# Fitting a nanobody to a bacterial macro domain

An aspartate sat on a helix of the target, offering its negative charge to the binder. Around it lay more acidic side chains, a lysine and a patch of phenylalanines. This surface belonged to a macro domain-containing protein from Enterobacterales, and the binder was a nanobody. All structures and binding effects here were computed, so experiments might tell a different story.

The target sequence: MSSLISYHIGDASIPIHNSTIIIHIVNNCGKWGEGFVISLSKRFPITKDSYLSWFKSGFNMGDVQFLSVDDENRIFVANMLAQNGIKKSVKDSKKYICYDSLENCLSEVSDFALKERLVVQLPMIGSGLGGGDWDTILFIIIKKLSYNKIRCHIFKLS

The starting nanobody: QVQLVESGGGLVQAGGSLRLSCAASGFTSDIYKTYWYRQAPGKEREWVAAITGTRGTTRYADSVKGRFTISRDNAKNTVYLQMNSLKPEDTAVYYCNVQVLEGGGALKQYWGQGTQVTVSA

Folding the sequences together gives this model.
Amino acid sequence: MSSLISYHIGDASIPIHNSTIIIHIVNNCGKWGEGFVISLSKRFPITKDSYLSWFKSGFNMGDVQFLSVDDENRIFVANMLAQNGIKKSVKDSKKYICYDSLENCLSEVSDFALKERLVVQLPMIGSGLGGGDWDTILFIIIKKLSYNKIRCHIFKLS
Amino acid sequence: QVQLVESGGGLVQAGGSLRLSCAASGFTSDIYKTYWYRQAPGKEREWVAAITGTRGTTRYADSVKGRFTISRDNAKNTVYLQMNSLKPEDTAVYYCNVQVLEGGGALKQYWGQGTQVTVSA
Repeated sequence: MSSLISYHIGDASIPIHNSTIIIHIVNNCGKWGEGFVISLSKRFPITKDSYLSWFKSGFNMGDVQFLSVDDENRIFVANMLAQNGIKKSVKDSKKYICYDSLENCLSEVSDFALKERLVVQLPMIGSGLGGGDWDTILFIIIKKLSYNKIRCHIFKLS
Repeated sequence: QVQLVESGGGLVQAGGSLRLSCAASGFTSDIYKTYWYRQAPGKEREWVAAITGTRGTTRYADSVKGRFTISRDNAKNTVYLQMNSLKPEDTAVYYCNVQVLEGGGALKQYWGQGTQVTVSA
């Protein structure tokens, strides 16, 4: 079942195929200043602008904001609200990722990707700044995406 | 012209049931998410339920789980909220909100005008 997962070294904000959705976790605090989101919003500024507008209008853990960032090449972004709080310092070891919210988010991504015939592209979500356990996160990815025959490209920086 | 019309509100005794409808018309793009919100007098608007995606994944606020059911009829372009075991605390104006992915960019949101639900003791 995990044969639909490919690992890459590189920047997950660079689409490697047309018809791709780039997915990542956002927090519920309206903060967009560290980690993957910096590269993402440099490439697609509407991702940050849309997230901030969404925060101001109100949102709920487990929700996903879908964006079309390149209509011609069919590139989409999903801002997945699955982090409750933000890391406060490099010494902070608290877990901020909410696994139940991530499951809800990935269920919505699965439905969207099947309807729009997309592959999924993502960084190592939730384990860095979110403080999550990667094996747990990967299990949720496999359950929600790979079991639905959705190809996933996971990117590591090194 | 896009239009959302809520209906089905009214006065009901505690323990009773109502079914709200949100009929959508004039949309050129698919609706990916529909929410129900409610707002009681003097309180902030709160999320109640959502139905999302082509598979119709549902989510509920804790205060209504087990009592309310959101569903969708794609042929009628209508979303329903079945409200059972109603309590006086459920008294509010109920609003539907739809979110549509329309060309290059930000998610567009559309709100209905609301329908009043009053639950008497």

Numbering ran sequentially along each chain, not by an antibody scheme. The nanobody's CDR2 met that aspartate, target D111, while CDR1 spanned the helix and a neighbouring strand, and CDR3 lay along the strand. Each trial began from the running best, initially this design.

## Trial 1: D30->S/Y35->F

We began in CDR1, where D30 formed a salt bridge with target K115, and Y35 rested against target D63 and hydrogen-bonded to it. D30->S/Y35->F weakened predicted binding and was dropped. No reliable pose emerged. Losing either the charge or the hydroxyl could have hurt, but the paired substitutions left that unresolved.

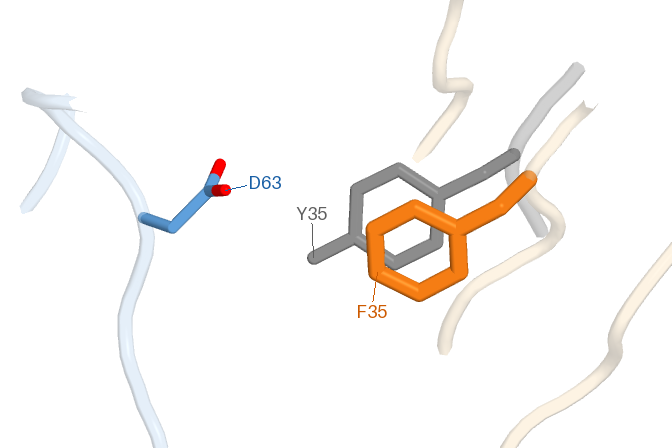
Binder Y35->F beside target D63, with the old side chain gray, the new one orange and the target's residues blue. Only one of the repeated predictions is pictured each time, with dashes for its possible hydrogen bonds; some don't hold up in repeat predictions, and the text doesn't count them.

## Trial 2: Y32->H/R55->G

Binder Y32 lay against target F112 and K115 and hydrogen-bonded to E116, while binder R55 made a salt bridge with target D111. As a result of Y32->H/R55->G, some predicted affinity was lost, and both originals stayed. The variant's placement was uncertain. A smaller ring, a missing side chain or both may have been responsible.

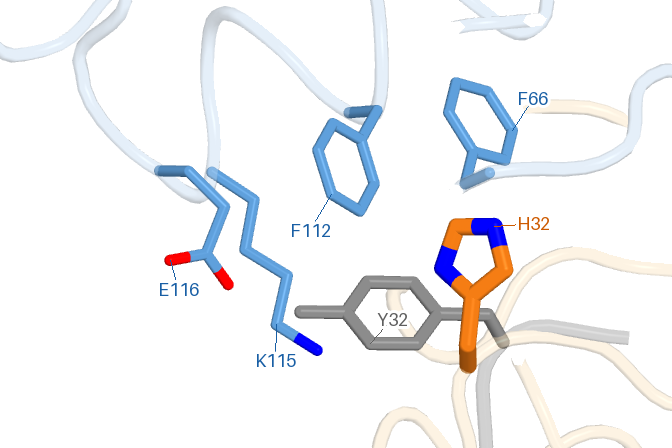
Binder Y32->H among target F66, F112, K115 and E116.

## Trial 3: R59->Q

In CDR2, R59 hydrogen-bonded to the backbone of target M61 and touched G62. Where R59->Q was made, computed affinity slipped, so arginine remained. There was no dependable structure to inspect, but a shorter, neutral glutamine plausibly suited this acidic neighbourhood less well.

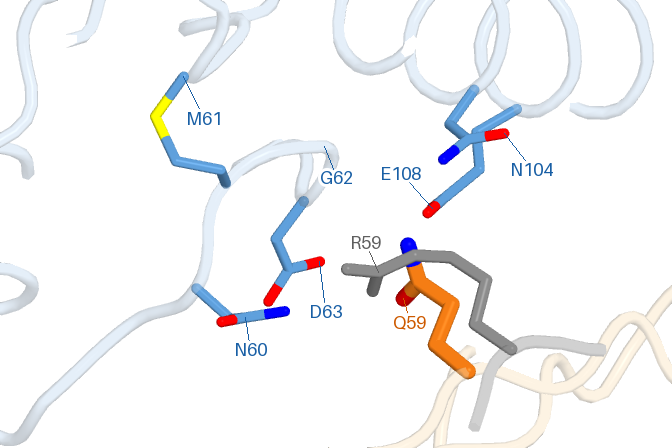
Binder R59->Q near target M61, G62, D63 and E108.

## Trial 4: R55->K

Binder R55 leaned on target D111 and paired with its charge. What would lysine do there? R55->K had essentially no effect on predicted binding, and the running best stood. Lysine still touched target D111 but formed no salt bridge, suggesting that the bridge itself contributed little.

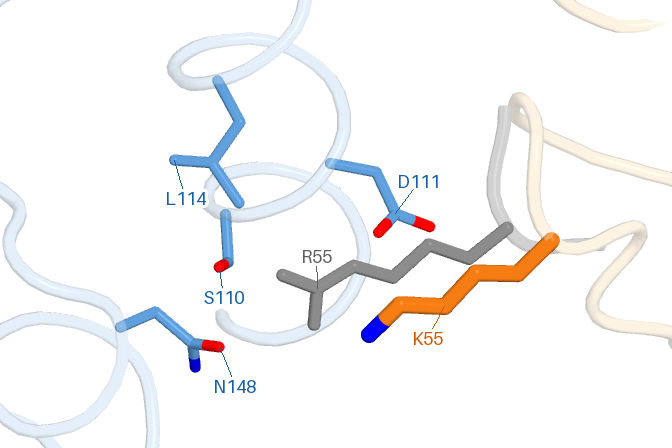
Binder R55->K with target S110, D111, L114 and N148.

## Trial 5: Y35->D

Next came binder Y35 alone, the hydrogen-bond partner of target D63. With Y35->D, modelled affinity toward the target was reduced, and tyrosine was retained. The new contacts could not be established, though placing one carboxylate near another would likely cause repulsion.

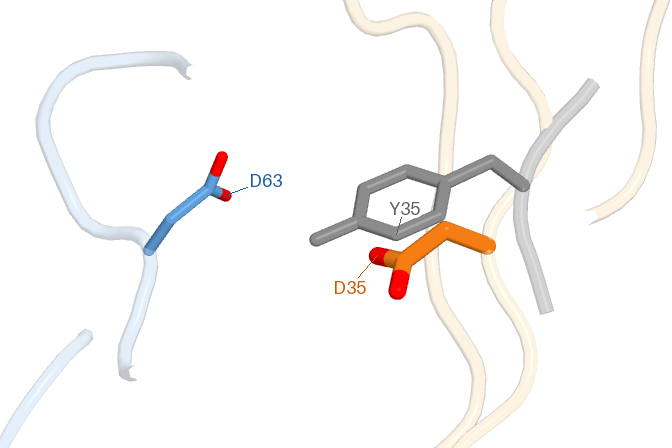
Binder Y35->D next to target D63.

## Trial 6: T52->N

T52, in CDR2, sat against E108 on the target helix. Where T52->N was made, expected affinity fell, and the substitution was set aside. No trustworthy pose explained why. Perhaps the compact, branched threonine fitted a space that the longer, more polar asparagine did not.

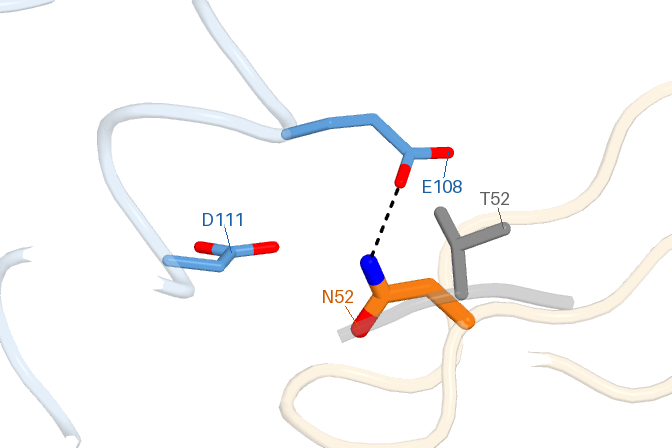
Binder T52->N beside target E108 and D111.

## Trial 7: A106->F

Over in CDR3, A106 only grazed target I46, S50 and L67. A106->F weakened binding in the prediction, so alanine stayed. The complex could not be modelled with confidence. Those light contacts may have marked a space too shallow for a phenyl ring.

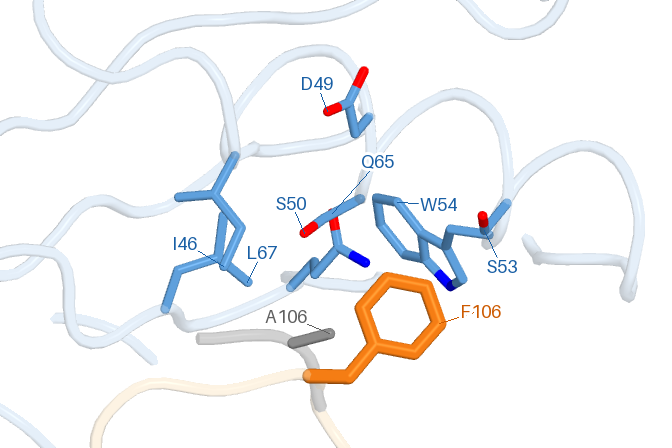
Binder A106->F amid target I46, S50, W54, Q65 and L67.

## Trial 8: T54->R

T54 of CDR2 rested on target K115. As a result of T54->R, some computed affinity was lost, leaving the running best unchanged. The arginine's position was unresolved, but a long, positive side chain beside a lysine could have brought both crowding and repulsion.

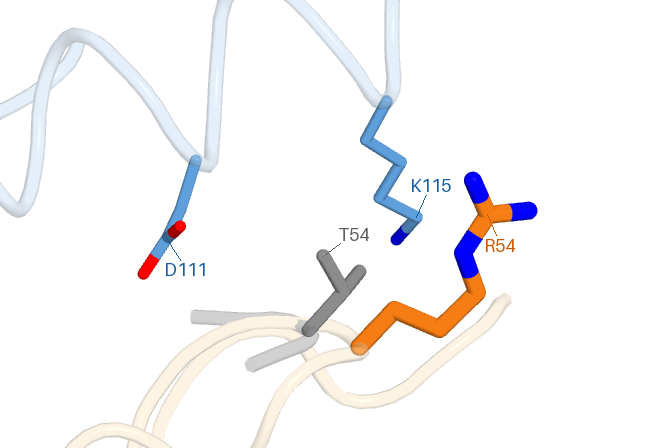
Binder T54->R near target D111 and K115.

## Trial 9: Y35->R/R59->Q

Binder Y35 hydrogen-bonded to target D63, and binder R59 to the backbone of target M61. Where Y35->R/R59->Q was made, predicted affinity slipped, and neither was kept. No firm pose was obtained. Because R59->Q had already hurt alone, we could infer only that arginine at 35 failed to rescue it.

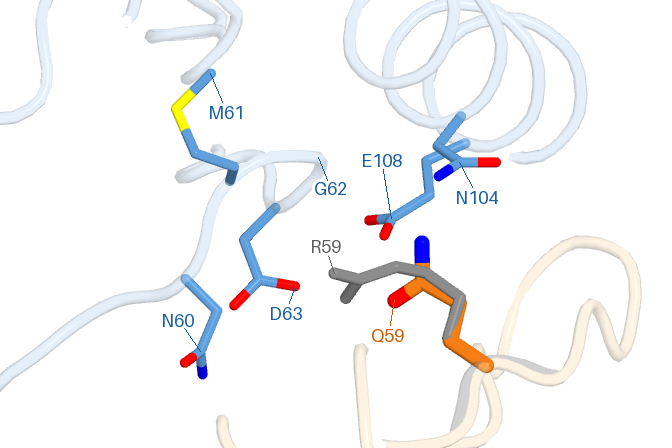
Binder R59->Q, laid onto the earlier design's pose, with target M61, G62, D63 and E108.

## Trial 10: Y32->F

Binder Y32 offered its ring to target F112 and K115, and a hydrogen bond to target E116. Y32->F weakened modelled binding and was discarded. Although the pose was doubtful, only the hydroxyl had been removed, which pointed to a useful role for that hydrogen bond.

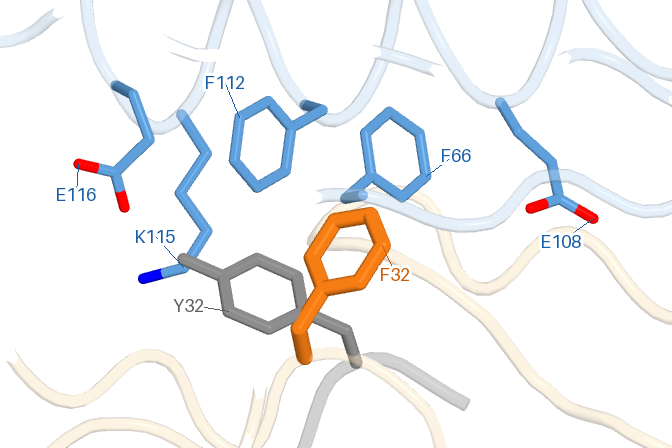
Binder Y32->F surrounded by target F66, F112, K115 and E116.

## Trial 11: A106->N

We returned to binder A106 and its faint contact with target I46, S50 and L67. A106->N resulted in a loss of predicted affinity and was not adopted. Its contacts remained uncertain. An amide might have been too large here, or might have shed water without finding a hydrogen-bond partner.

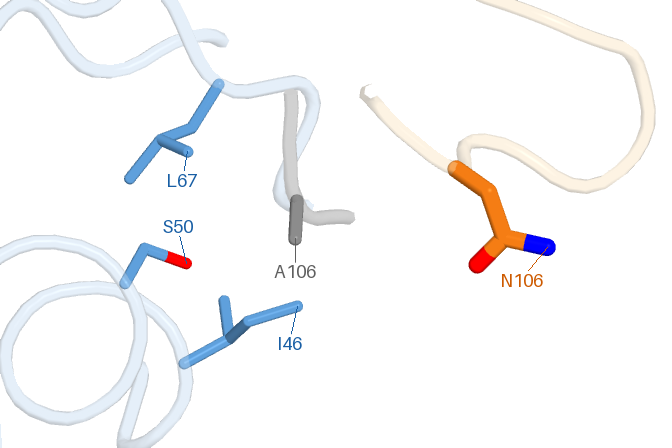
Binder A106->N, superimposed on the earlier design's pose, near target I46, S50 and L67.

## Trial 12: Y32->N

Binder Y32, as we saw, engaged target F112, K115 and E116. Where Y32->N was made, computed affinity declined, and tyrosine held its place. No convincing arrangement emerged. Taken with the phenylalanine result, this suggested that neither a short polar group nor a bare ring could replace a ring tipped with a hydroxyl.

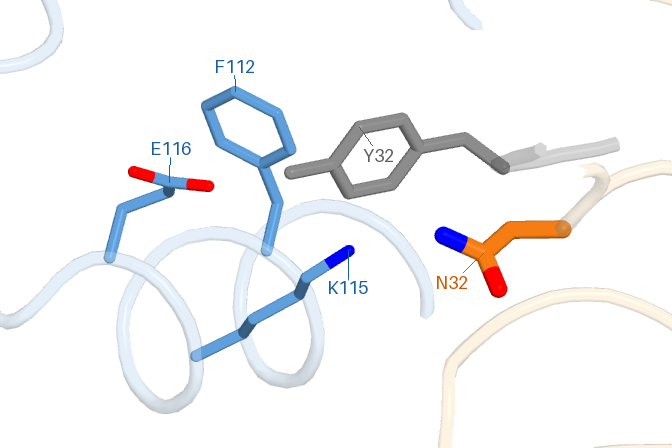
Binder Y32->N with target F112, K115 and E116.

## Trial 13: T57->H

In CDR2, T57 hydrogen-bonded to target D111. T57->H greatly improved predicted binding, and this variant became the running best.

Histidine gave up that bond and settled against target S107. Elsewhere, binder R55 gained a hydrogen bond to target S110, and binder R59 came into contact with target D63. The ring probably fitted the helix surface better and helped seat the whole loop, outweighing the bond it cost.

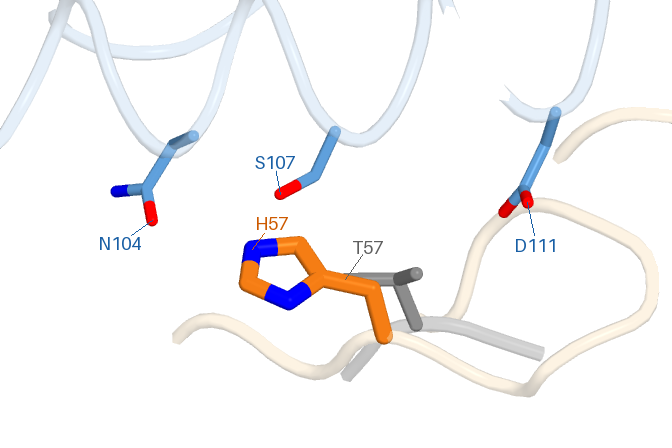
Binder T57->H alongside target N104, S107 and D111.

## Trial 14: L107->H

In the design now carrying H57, L107 of CDR3 pressed against target F66. As a result of L107->H, a great deal of predicted affinity was lost, so leucine stayed.

Histidine touched target Q65 instead. Binder L101 gained contact with target F112, but binder D30, K33 and R59 lost their packing against target K115, F66 and D63, respectively. Trading a hydrophobic anchor for a polar ring apparently loosened the interface well beyond CDR3.

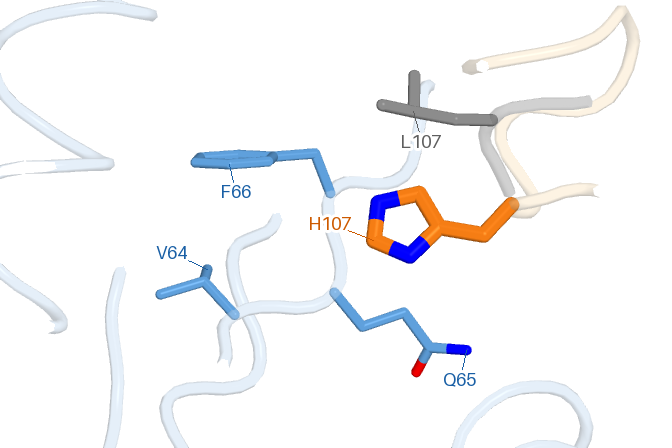
Binder L107->H beside target V64, Q65 and F66.

## Trial 15: K33->A

K33 in CDR1 formed salt bridges with target D63 and E108, hydrogen-bonded to the backbone of target V64 and lay against F66. Where K33->A was made, modelled affinity dropped sharply, and lysine was retained. The variant had no reliable pose. Alanine offered neither the charge nor the reach, so it likely removed a central link to both strand and helix.

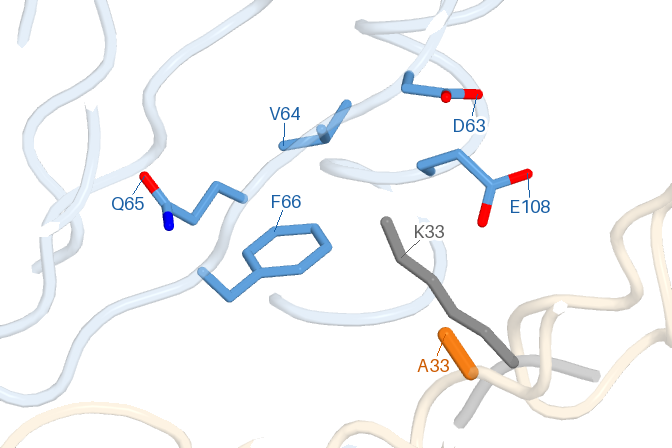
Binder K33->A among target D63, V64, F66 and E108.

## Trial 16: A106->P

In the running best, binder A106 just brushed target Q65, F66 and L67. A106->P improved computed binding and was carried forward with H57.

Proline nestled against target L67. Its compact, nonpolar ring may have fitted where bulky phenylalanine and polar asparagine had not, and it may also have steadied the loop. Those earlier substitutions were tried before H57 arrived, however, so the comparison was imperfect.

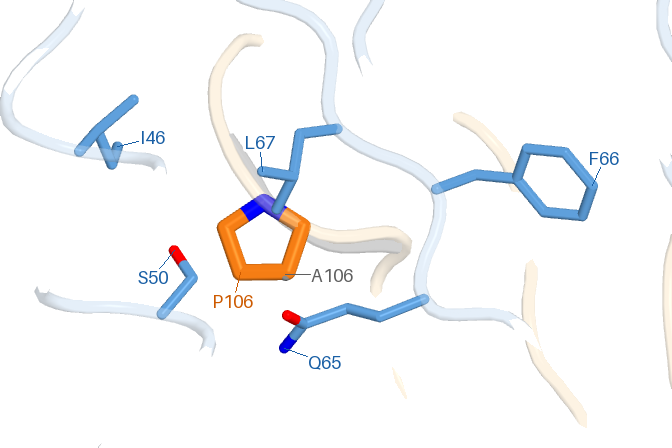
Binder A106->P with target I46, S50, Q65, F66 and L67.

## Trial 17: D30->Y/R55->L

Binder D30 touched target K115 and formed a salt bridge with it. Binder R55 did likewise with target D111, and also hydrogen-bonded to target S110 and N148. As a result of D30->Y/R55->L, predicted affinity was gained, and both joined the running best.

Binder Y30 lay against target K115. Binder L55 covered target S110, D111 and L114, with its backbone hydrogen-bonded to D111. That aspartate also gained hydrogen bonds from binder T52 and the backbone of binder T54. Nonpolar packing and neutral hydrogen bonds seemingly more than repaid the lost salt bridges, though neither substitution could be credited alone.

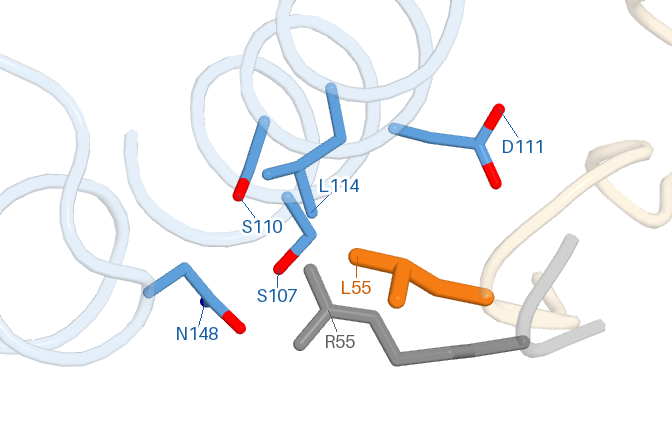
Binder R55->L near target S107, S110, D111, L114 and N148.

## The design with D30->Y/R55->L/T57->H/A106->P

The best design overall carried these four substitutions. It was predicted to bind far better than the start, and its interface was modelled with confidence.

Its sequence: QVQLVESGGGLVQAGGSLRLSCAASGFTSYIYKTYWYRQAPGKEREWVAAITGTLGHTRYADSVKGRFTISRDNAKNTVYLQMNSLKPEDTAVYYCNVQVLEGGGPLKQYWGQGTQVTVSA

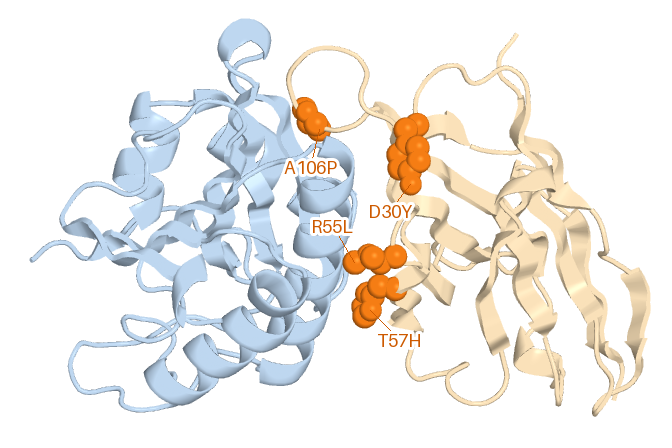
The whole final complex, with the target pale blue, the binder pale orange and side chains that differ from the start as orange spheres.

## What this target wanted from a binder

The predictions favored positive charge facing target D63 and E108, supplied by binder K33 and R59. They also favored tyrosines at binder positions 32 and 35, combining ring contact with hydrogen bonds to target E116 and D63.

Around target D111, a countercharge appeared unnecessary. The preferred CDR2 had small threonines at 52 and 54, leucine at 55, and histidine at 57, which in the final model touched target S107 and hydrogen-bonded to N104. The leucine's benefit was seen only together with binder Y30. Along the target strand, the predictions favored nonpolar side chains, with binder P106 against target L67 and binder L107 against target F66.

The changes to avoid, on this computed evidence, were above all trimming binder K33 to alanine or putting a polar ring at 107. Also disfavored in the binder were losing the hydroxyl at 32, an acid at 35, asparagine at 52, arginine at 54, glutamine at 59, and a bulky or polar side chain at 106.